# Side-chain changes in a minibinder against a Tox-URI2 domain

The target is a Tox-URI2 domain-containing protein from Bacillota.

Target sequence: MHGNSKKSKKIHHGYEIYENGRGKKRIVKVGISGGKLNKNGSSPRANGQVNKWNKQAGYKKYSARVVKRNIRGRERALNWERGRSIAVRKAGGKMYRHSRP

Starting binder sequence: MSKLEKLKEKIIEEINELSDEDLKKLVEEYDDLEDVLEEKYGKPREGFTGEEIKKAILEETEEYVKSGGKNSGINLEDLEEAIIKVRQ

A model of the two together, with the target as the first chain:
């Protein structure tokens, strides 16, 4: 991947996006961002994705949560994301919005 | 005009001056932009055209200003810093 070493110093956070339904939430994507969290602790990156997908769906189908903070550098953040996606898939999750392995 | 709107307009002028090759370098320089593009177009980072990159930037800068930075996958100050680096 190009640029990994150049961006390894930024603080990242990790987030999950869920499909809402019948009192439970299923993880449809995990992700990272080098952007600052909002004052309320939410991710601008994840918020933007959820807002876009909910607009397409016509209702509040998705929600997001920041689940990991203060990840030092993109390499560690990508490692966290990969580990999280593996764990979710091992538990039977489909993650139909997740584009990376 | 607000500070954010002024920065958005500066960024729009700057990206319109960048070549397709420089726009591709911008994706390499700014990891959040790469992530936005991958999610938007669902393809490898090296497969984005300059027009796709520019369109994604325009959409995210508009959302950044509209939401006060709360609902955008990019930060305008970080994007400007990356543009400066690409132009060096």
């Amino acid at each position: 991947m190009h640029g990994n070493s150049k961006k390894s110093k930024k603080i990242h956070h990790g987030y999950e996006i869920y499909e809402n339904g019948r009192g439970k939430k299923r993880i449809v994507k995990v992700g990272i961002s080098g952007g600052k969290l909002n004052k309320n602790g939410s991710s601008p990156r994840a918020n933007g994705q959820v807002n876009k997908w909910n607009k397409q769906a016509g209702y509040k189908k998705y929600s997001a949560r920041v689940v990991k903070r203060n990840i030092r550098g993109r390499e560690r953040a990508l490692n966290w994301e990969r580990g999280r996606s593996i764990a979710v898939r091992k538990a039977g999750g489909k993650m139909y919005r997740h584009s990376r392995p | 005009m607000s500070k954010l709107e002024k920065l958005k307009e500066k960024i729009i002028e700057e990206i319109n001056e960048l070549s397709d090759e420089d726009l591709k370098k911008l994706v390499e320089e700014y990891d959040d932009l790469e992530d936005v593009l991958e999610e938007k177009y669902g393809k490898p980072r090296e497969g984005f055209t300059g027009e796709e990159i520019k369109k994604a930037i325009l959409e995210e800068t508009e959302e950044y200003v509209k939401s006060g930075g709360k609902n955008s996958g990019i930060n305008l100050e970080d994007l400007e810093e990356a543009i400066i680096k690409v132009r060096q």

All structures and outcomes here are computed, with each mutant judged on its predicted interface and none measured experimentally.

## Helix 3 and its neighbouring loops

The first mutant changes binder aspartate 32 to leucine and valine 36 to tryptophan. Both sit in helix 3, where Asp32 hydrogen-bonds to the backbone of target Gly34 and Gly35, and Val36 grazes target Arg45. The pair is predicted to be severely damaging, and no reliable complex emerges. Leucine cannot accept those bonds, and tryptophan may be too bulky.

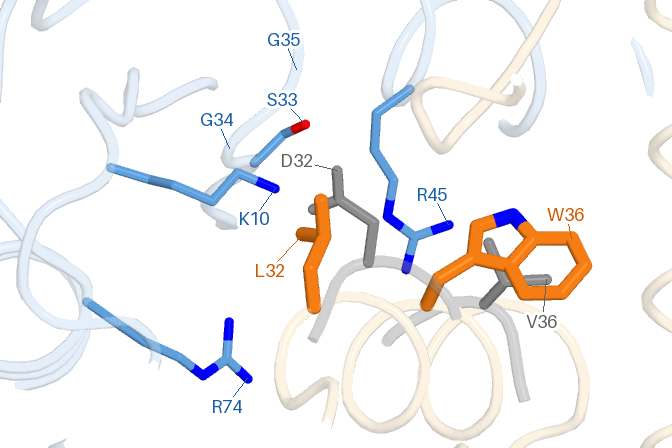
Leu32 and Trp36 overlaid on the earlier pose near target Gly34, Gly35 and Arg45, with old side chains gray, new ones orange and target residues blue. Here and below, any dashes link polar atoms that lie close in one sampled model; the discussion ignores those that don't recur across predictions.

Binder aspartate 32 to tyrosine alters the same backbone contact, alongside glutamate 46 to arginine at a loop position with no lasting target partner. Heavy damage is predicted, and the binder's placement becomes uncertain. A large neutral ring probably fits poorly where a compact carboxylate sat.

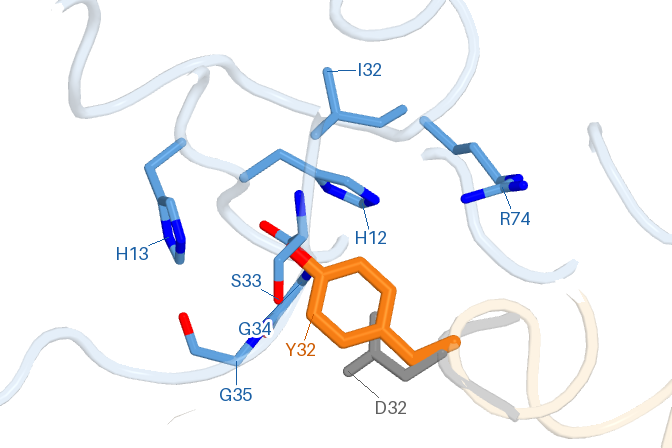
Tyr32 overlaid on the earlier pose near target Ser33, Gly34 and Gly35.

Another mutant combines binder aspartate 32 to serine with arginine 45 to tyrosine, at a loop residue resting against target His2. This too is predicted to be strongly damaging, with no dependable pose. Even small, polar serine may not replace the aspartate's charge, although every Asp32 replacement comes with a second change.

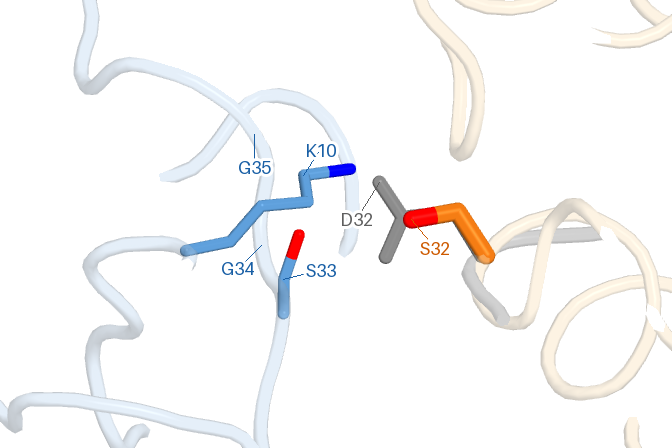
Ser32 overlaid on the earlier pose near target Gly34 and Gly35.

Binder glycine 69 to valine and lysine 70 to aspartate alter a later loop. Gly69 brushes target Asn38 and Pro44, while Lys70 lies against target Asn38 and bonds through its backbone to that residue and Asn47. The prediction is that these changes are damaging. The local contacts survive, but binder Asp31 loses its salt bridge to target Lys10, and binder Glu39 stops packing against target Trp53. Valine may restrict the loop, though the changes cannot be separated.

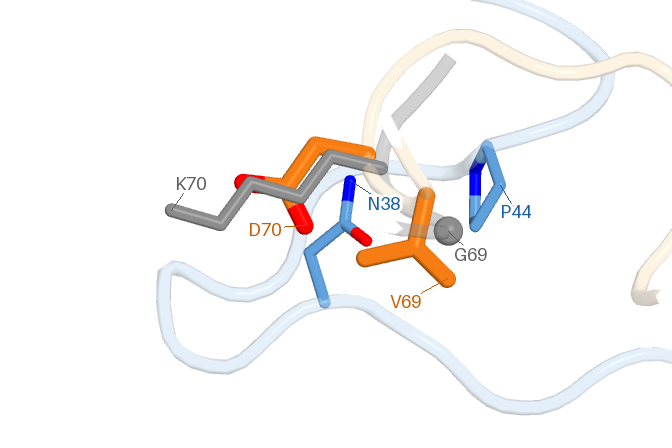
Val69 and Asp70 with target Asn38 and Pro44.

Binder glutamate 17 to lysine reverses a charge in helix 1, away from the target. It is predicted to be tolerated, leaving the starting design as the current lead. Lys17 also finds no partner, and the bridge from binder Asp31 to target Lys10 disappears at no evident cost.

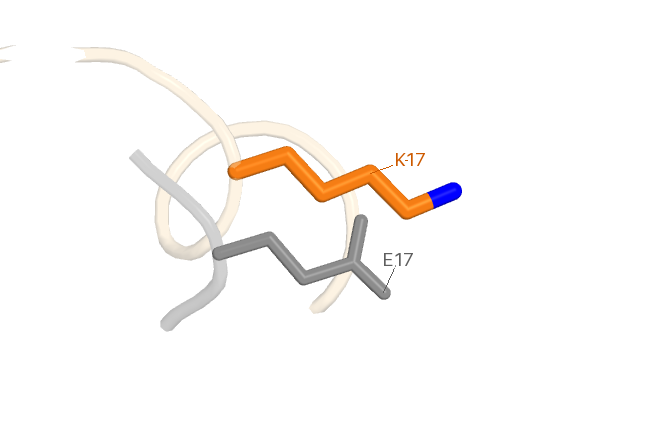
Glutamate 17 to lysine, with no target residue close enough to draw.

Binder aspartate 35 to asparagine accompanies glutamate 46 to leucine at the noncontacting loop position. Asp35, in helix 3, forms salt bridges with target Arg74 and Arg100, and its backbone bonds to target Arg45. The combination is predicted to be severely damaging. Asn35 hydrogen-bonds to target Arg100 and the Ile32 backbone, but both bridges vanish, and Leu46 touches nothing. A neutral amide probably cannot balance the two arginines.

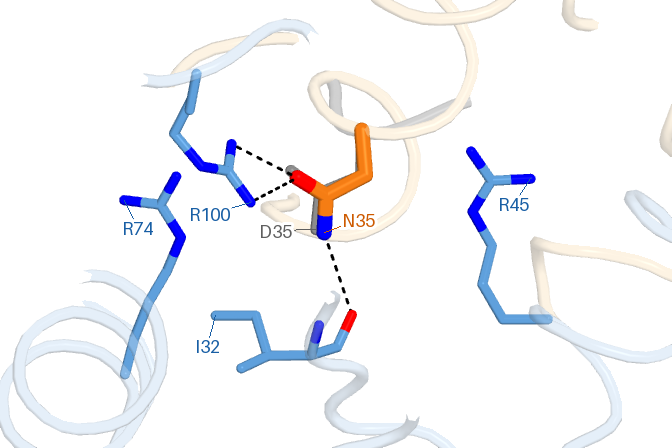
Asn35 with target Ile32, Arg45, Arg74 and Arg100.

Binder glutamate 34 to tyrosine and glutamate 39 to isoleucine remove two acids from helix 3. Glu34 only skims target Arg74, whereas Glu39 packs against target Gln49 and Trp53 and hydrogen-bonds to the latter. Their replacement is predicted to be highly damaging, and the model finds no trustworthy arrangement. Losing negative charge against so basic a surface is a plausible cause.

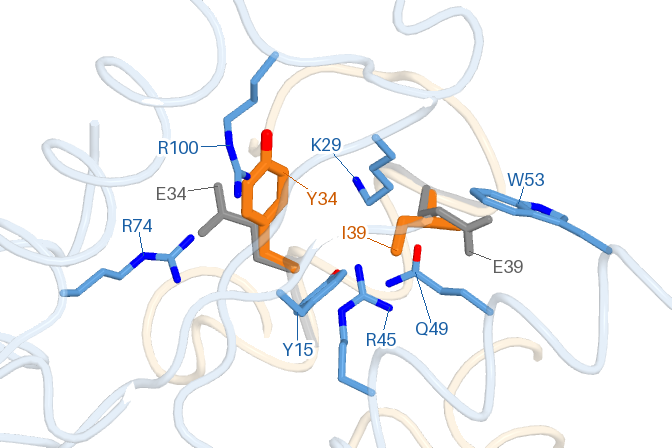
Tyr34 and Ile39 overlaid on the earlier pose near target Gln49, Trp53 and Arg74.

Binder aspartate 35 to asparagine, at the partner of target Arg74 and Arg100, returns with glutamate 46 to glutamine in the loop. Severe damage is again predicted, now without a reliable pose. The shared asparagine implicates the charge at position 35, although both mutants also lose Glu46.

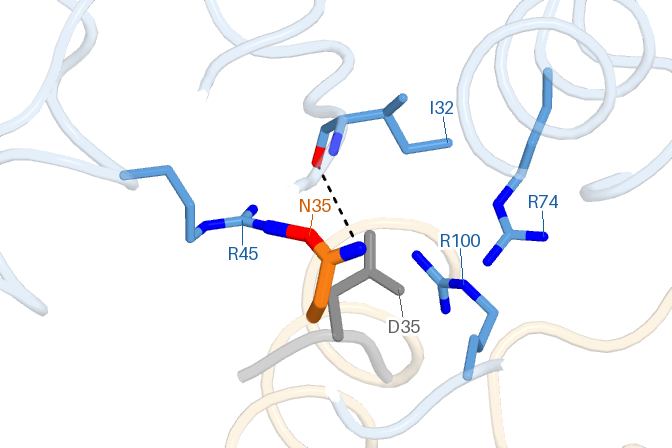
Asn35 with target Ile32, Arg45, Arg74 and Arg100.

## The far end of helix 3 and the interface margins

The next mutant changes binder lysine 40 to glutamate and arginine 45 to glutamate. Lys40, in helix 3, has no stable partner, and Arg45 leans on target His2. The pair is predicted to be advantageous and becomes the current lead. Glu40 forms a salt bridge with target Lys52 and binder Val36 settles against target Arg45, while binder Glu45 makes no lasting contact. Exchanging two bases for acids probably suits the positively charged target.

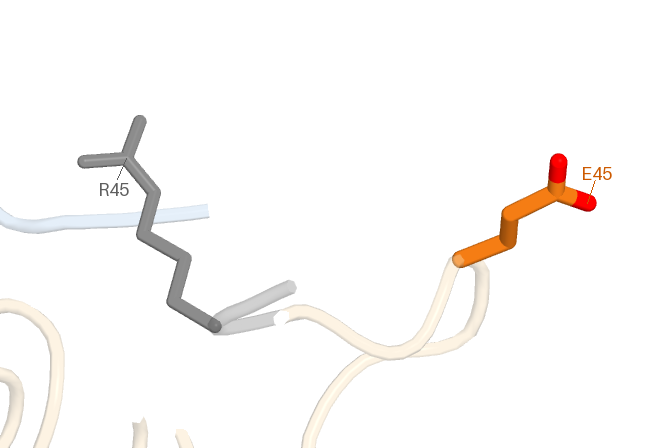
Binder arginine 45 to glutamate, with the old binder overlaid on the new pose and no target residue close enough to draw.

Binder isoleucine 83 to leucine alters a helix 5 residue that does not reach the target. This change is also predicted to be advantageous and is carried forward. Leu83 remains out of contact, and a bridge from binder Asp32 to target Lys10 is lost. The contacts do not explain the gain, though leucine may stabilize the helix.

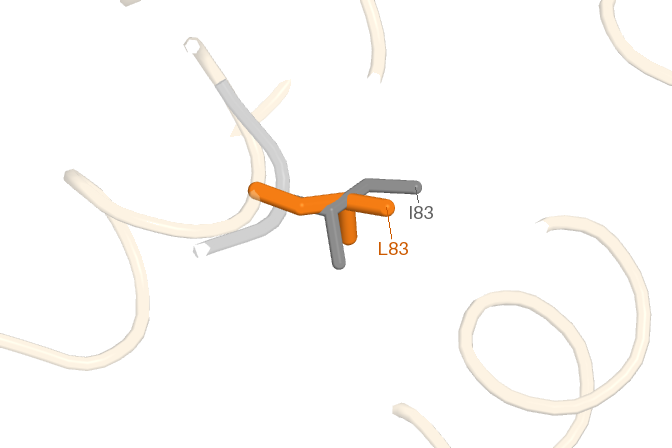
Isoleucine 83 to leucine, with no target residue close enough to draw.

Binder glutamate 60 to glutamine is paired with lysine 70 to proline. Glu60, in helix 4, now only grazes target Lys52, and the Lys70 backbone bonds to target Asn38 and Asn47. The mutant is predicted to be severely damaging. The binder shifts, Gln60 loses contact, and Pro70 rests on target Pro44 without the earlier bonds. Proline's rigid backbone, which lacks an amide hydrogen, may disrupt the loop, and the lost charge may contribute.

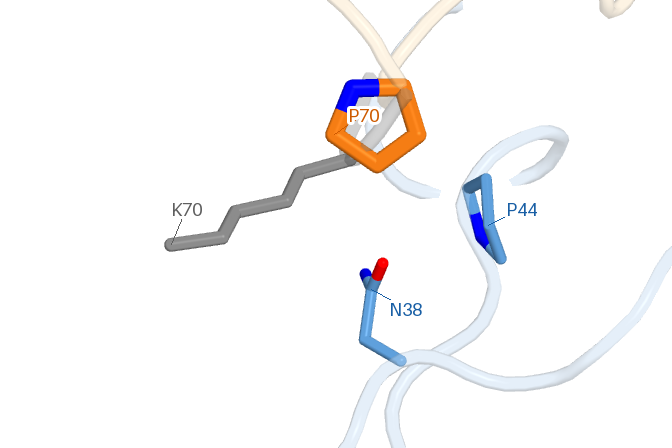
Pro70 with target Asn38 and Pro44.

Binder tyrosine 30 to glutamine affects a loop residue just before helix 3 that lightly touches target Lys10. On its own, it is predicted to be strongly damaging. Gln30 makes no contact, the pose moves, and binder Glu39 no longer packs against target Gln49. So faint an original contact hardly explains this; the ring may instead help position helix 3.

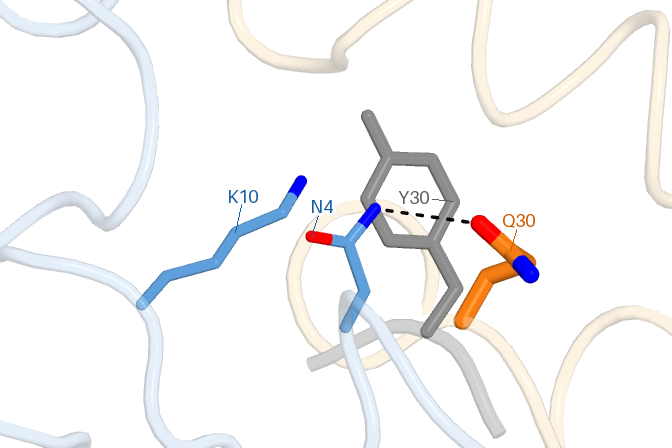
Gln30 with target Asn4 and Lys10.

Binder glutamate 34 to aspartate shortens a side chain that skims target Ser5 and Arg74. The predicted effect is highly damaging. Asp34 forms a salt bridge with target Arg45, but the binder adopts a different pose. Charge is conserved, so the shorter reach or aspartate's weaker preference for helices may be responsible.

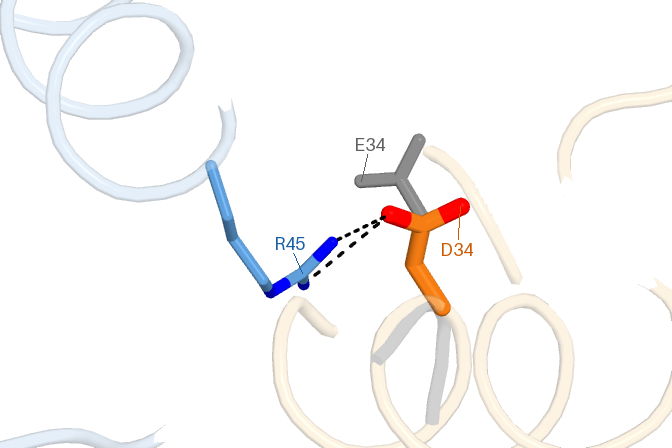
Asp34 with target Arg45, the old binder overlaid on the new pose.

## The surface around target Lys52

Binder glutamate 40 to lysine and glutamate 45 to arginine restore the original residues. Glu40 bridges to target Lys52, while Glu45 has no partner. The reversal is predicted to be damaging. Lys40 now sits near the like charge of target Lys52, and binder Glu39 loses a bridge to target Lys29. Binder Arg45 stays out of contact, so repulsion at position 40 is the more direct explanation.

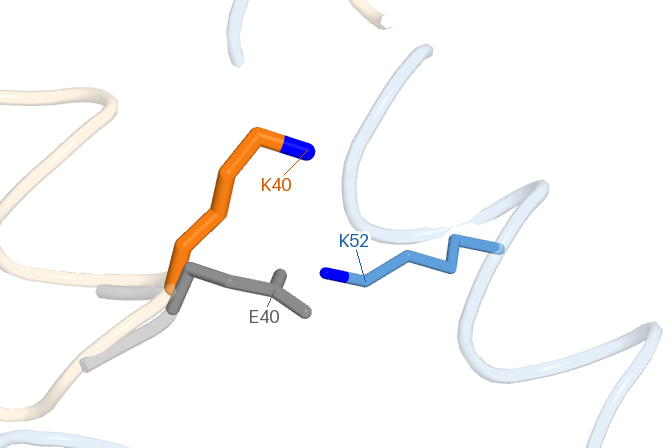
Lys40 with target Lys52.

Binder glutamate 17 to lysine reappears with glycine 42 to glutamate, in the loop after helix 3. Neither original residue holds a target contact. Together the changes are predicted to be advantageous, and both enter the current lead. The new side chains also lack partners, but binder Asp32 engages target Ser33 and binder Glu39 bridges to target Arg45, while binder Glu38 loses its bridge to target Arg100. Glu42 may add long-range attraction or steady the loop, though it is never tested alone.

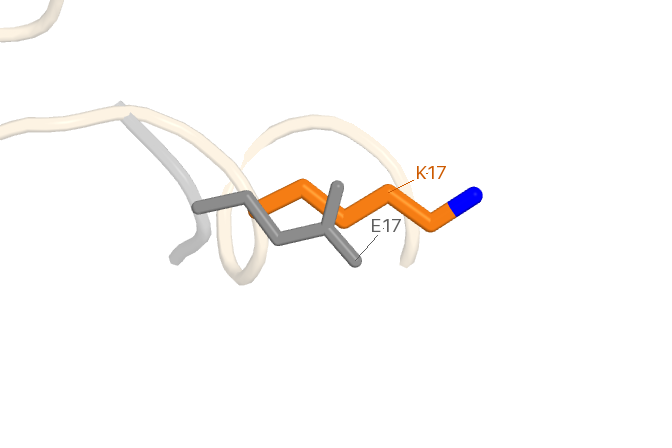
Glutamate 17 to lysine, with no target residue close enough to draw.

Binder glutamate 40 to leucine comes with serine 72 to glutamine. Glu40 now bridges to target Arg45 and Lys52 and packs against target Gln49, while Ser72 shares a backbone hydrogen bond with target Pro44. This mutant is predicted to be severely damaging. In a different pose, Leu40 touches nothing and Gln72 merely brushes target Pro44, Arg45 and Gly48. Either lost anchor could account for the result.

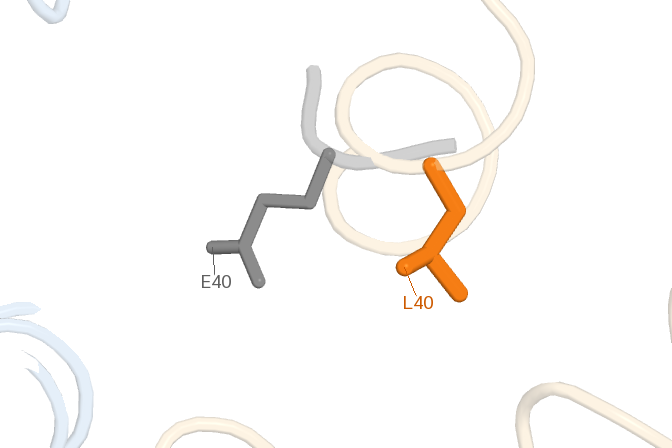
Leu40, with the old binder overlaid on the new pose and no target residue close enough to draw.

Binder glutamate 40 to leucine, at the same bridging position, is next combined with lysine 70 to arginine, beside target Asn38 and Asn47. Heavy damage is predicted here as well. Arg70 preserves the loop's contacts, whereas Leu40 makes none, which points to the missing carboxylate as the likely cause.

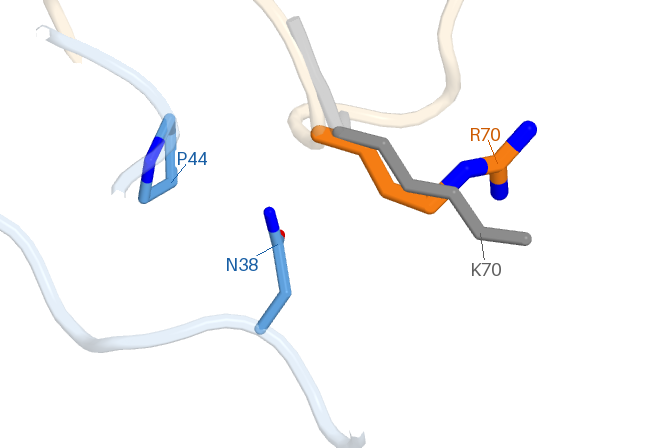
Arg70 with target Asn38 and Pro44.

## What the target asks of a binder

The best design carries Lys17, Glu40, Glu42, Glu45 and Leu83. It is predicted to be far better than the start, with a confidently modelled interface.

Final binder sequence: MSKLEKLKEKIIEEINKLSDEDLKKLVEEYDDLEDVLEEEYEKPEEGFTGEEIKKAILEETEEYVKSGGKNSGINLEDLEEALIKVRQ

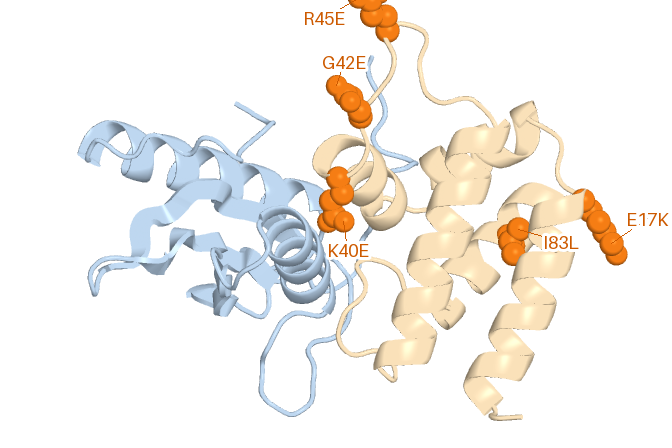
The final complex, with the target pale blue, the binder pale orange and side chains differing from the start as orange spheres.

The predictions favor an acidic helix 3 facing the target's lysines and arginines. Binder Asp32 engages target Ser33 and the Gly34 backbone, and binder Asp35 bridges target Arg74 and Arg100. Binder Glu39 reaches target Lys29, Arg45 and Arg100, while binder Glu40 pairs with target Arg45 and Lys52. Further acids at binder positions 28, 31, 60 and 78 meet target Lys6, Arg74, Lys52 and Lys10, respectively.

Binder residues 70 to 72 supply a second anchor, hydrogen-bonding to target Asn38, Pro44 and Asn47 largely through their backbone, so the loop's shape appears to matter most. The predictions also favor keeping binder Tyr30, Glu34 and Leu83, despite their faint or absent contacts. They weigh against neutralizing the helix 3 acids, placing a positive charge at position 40, and introducing proline into the anchoring loop.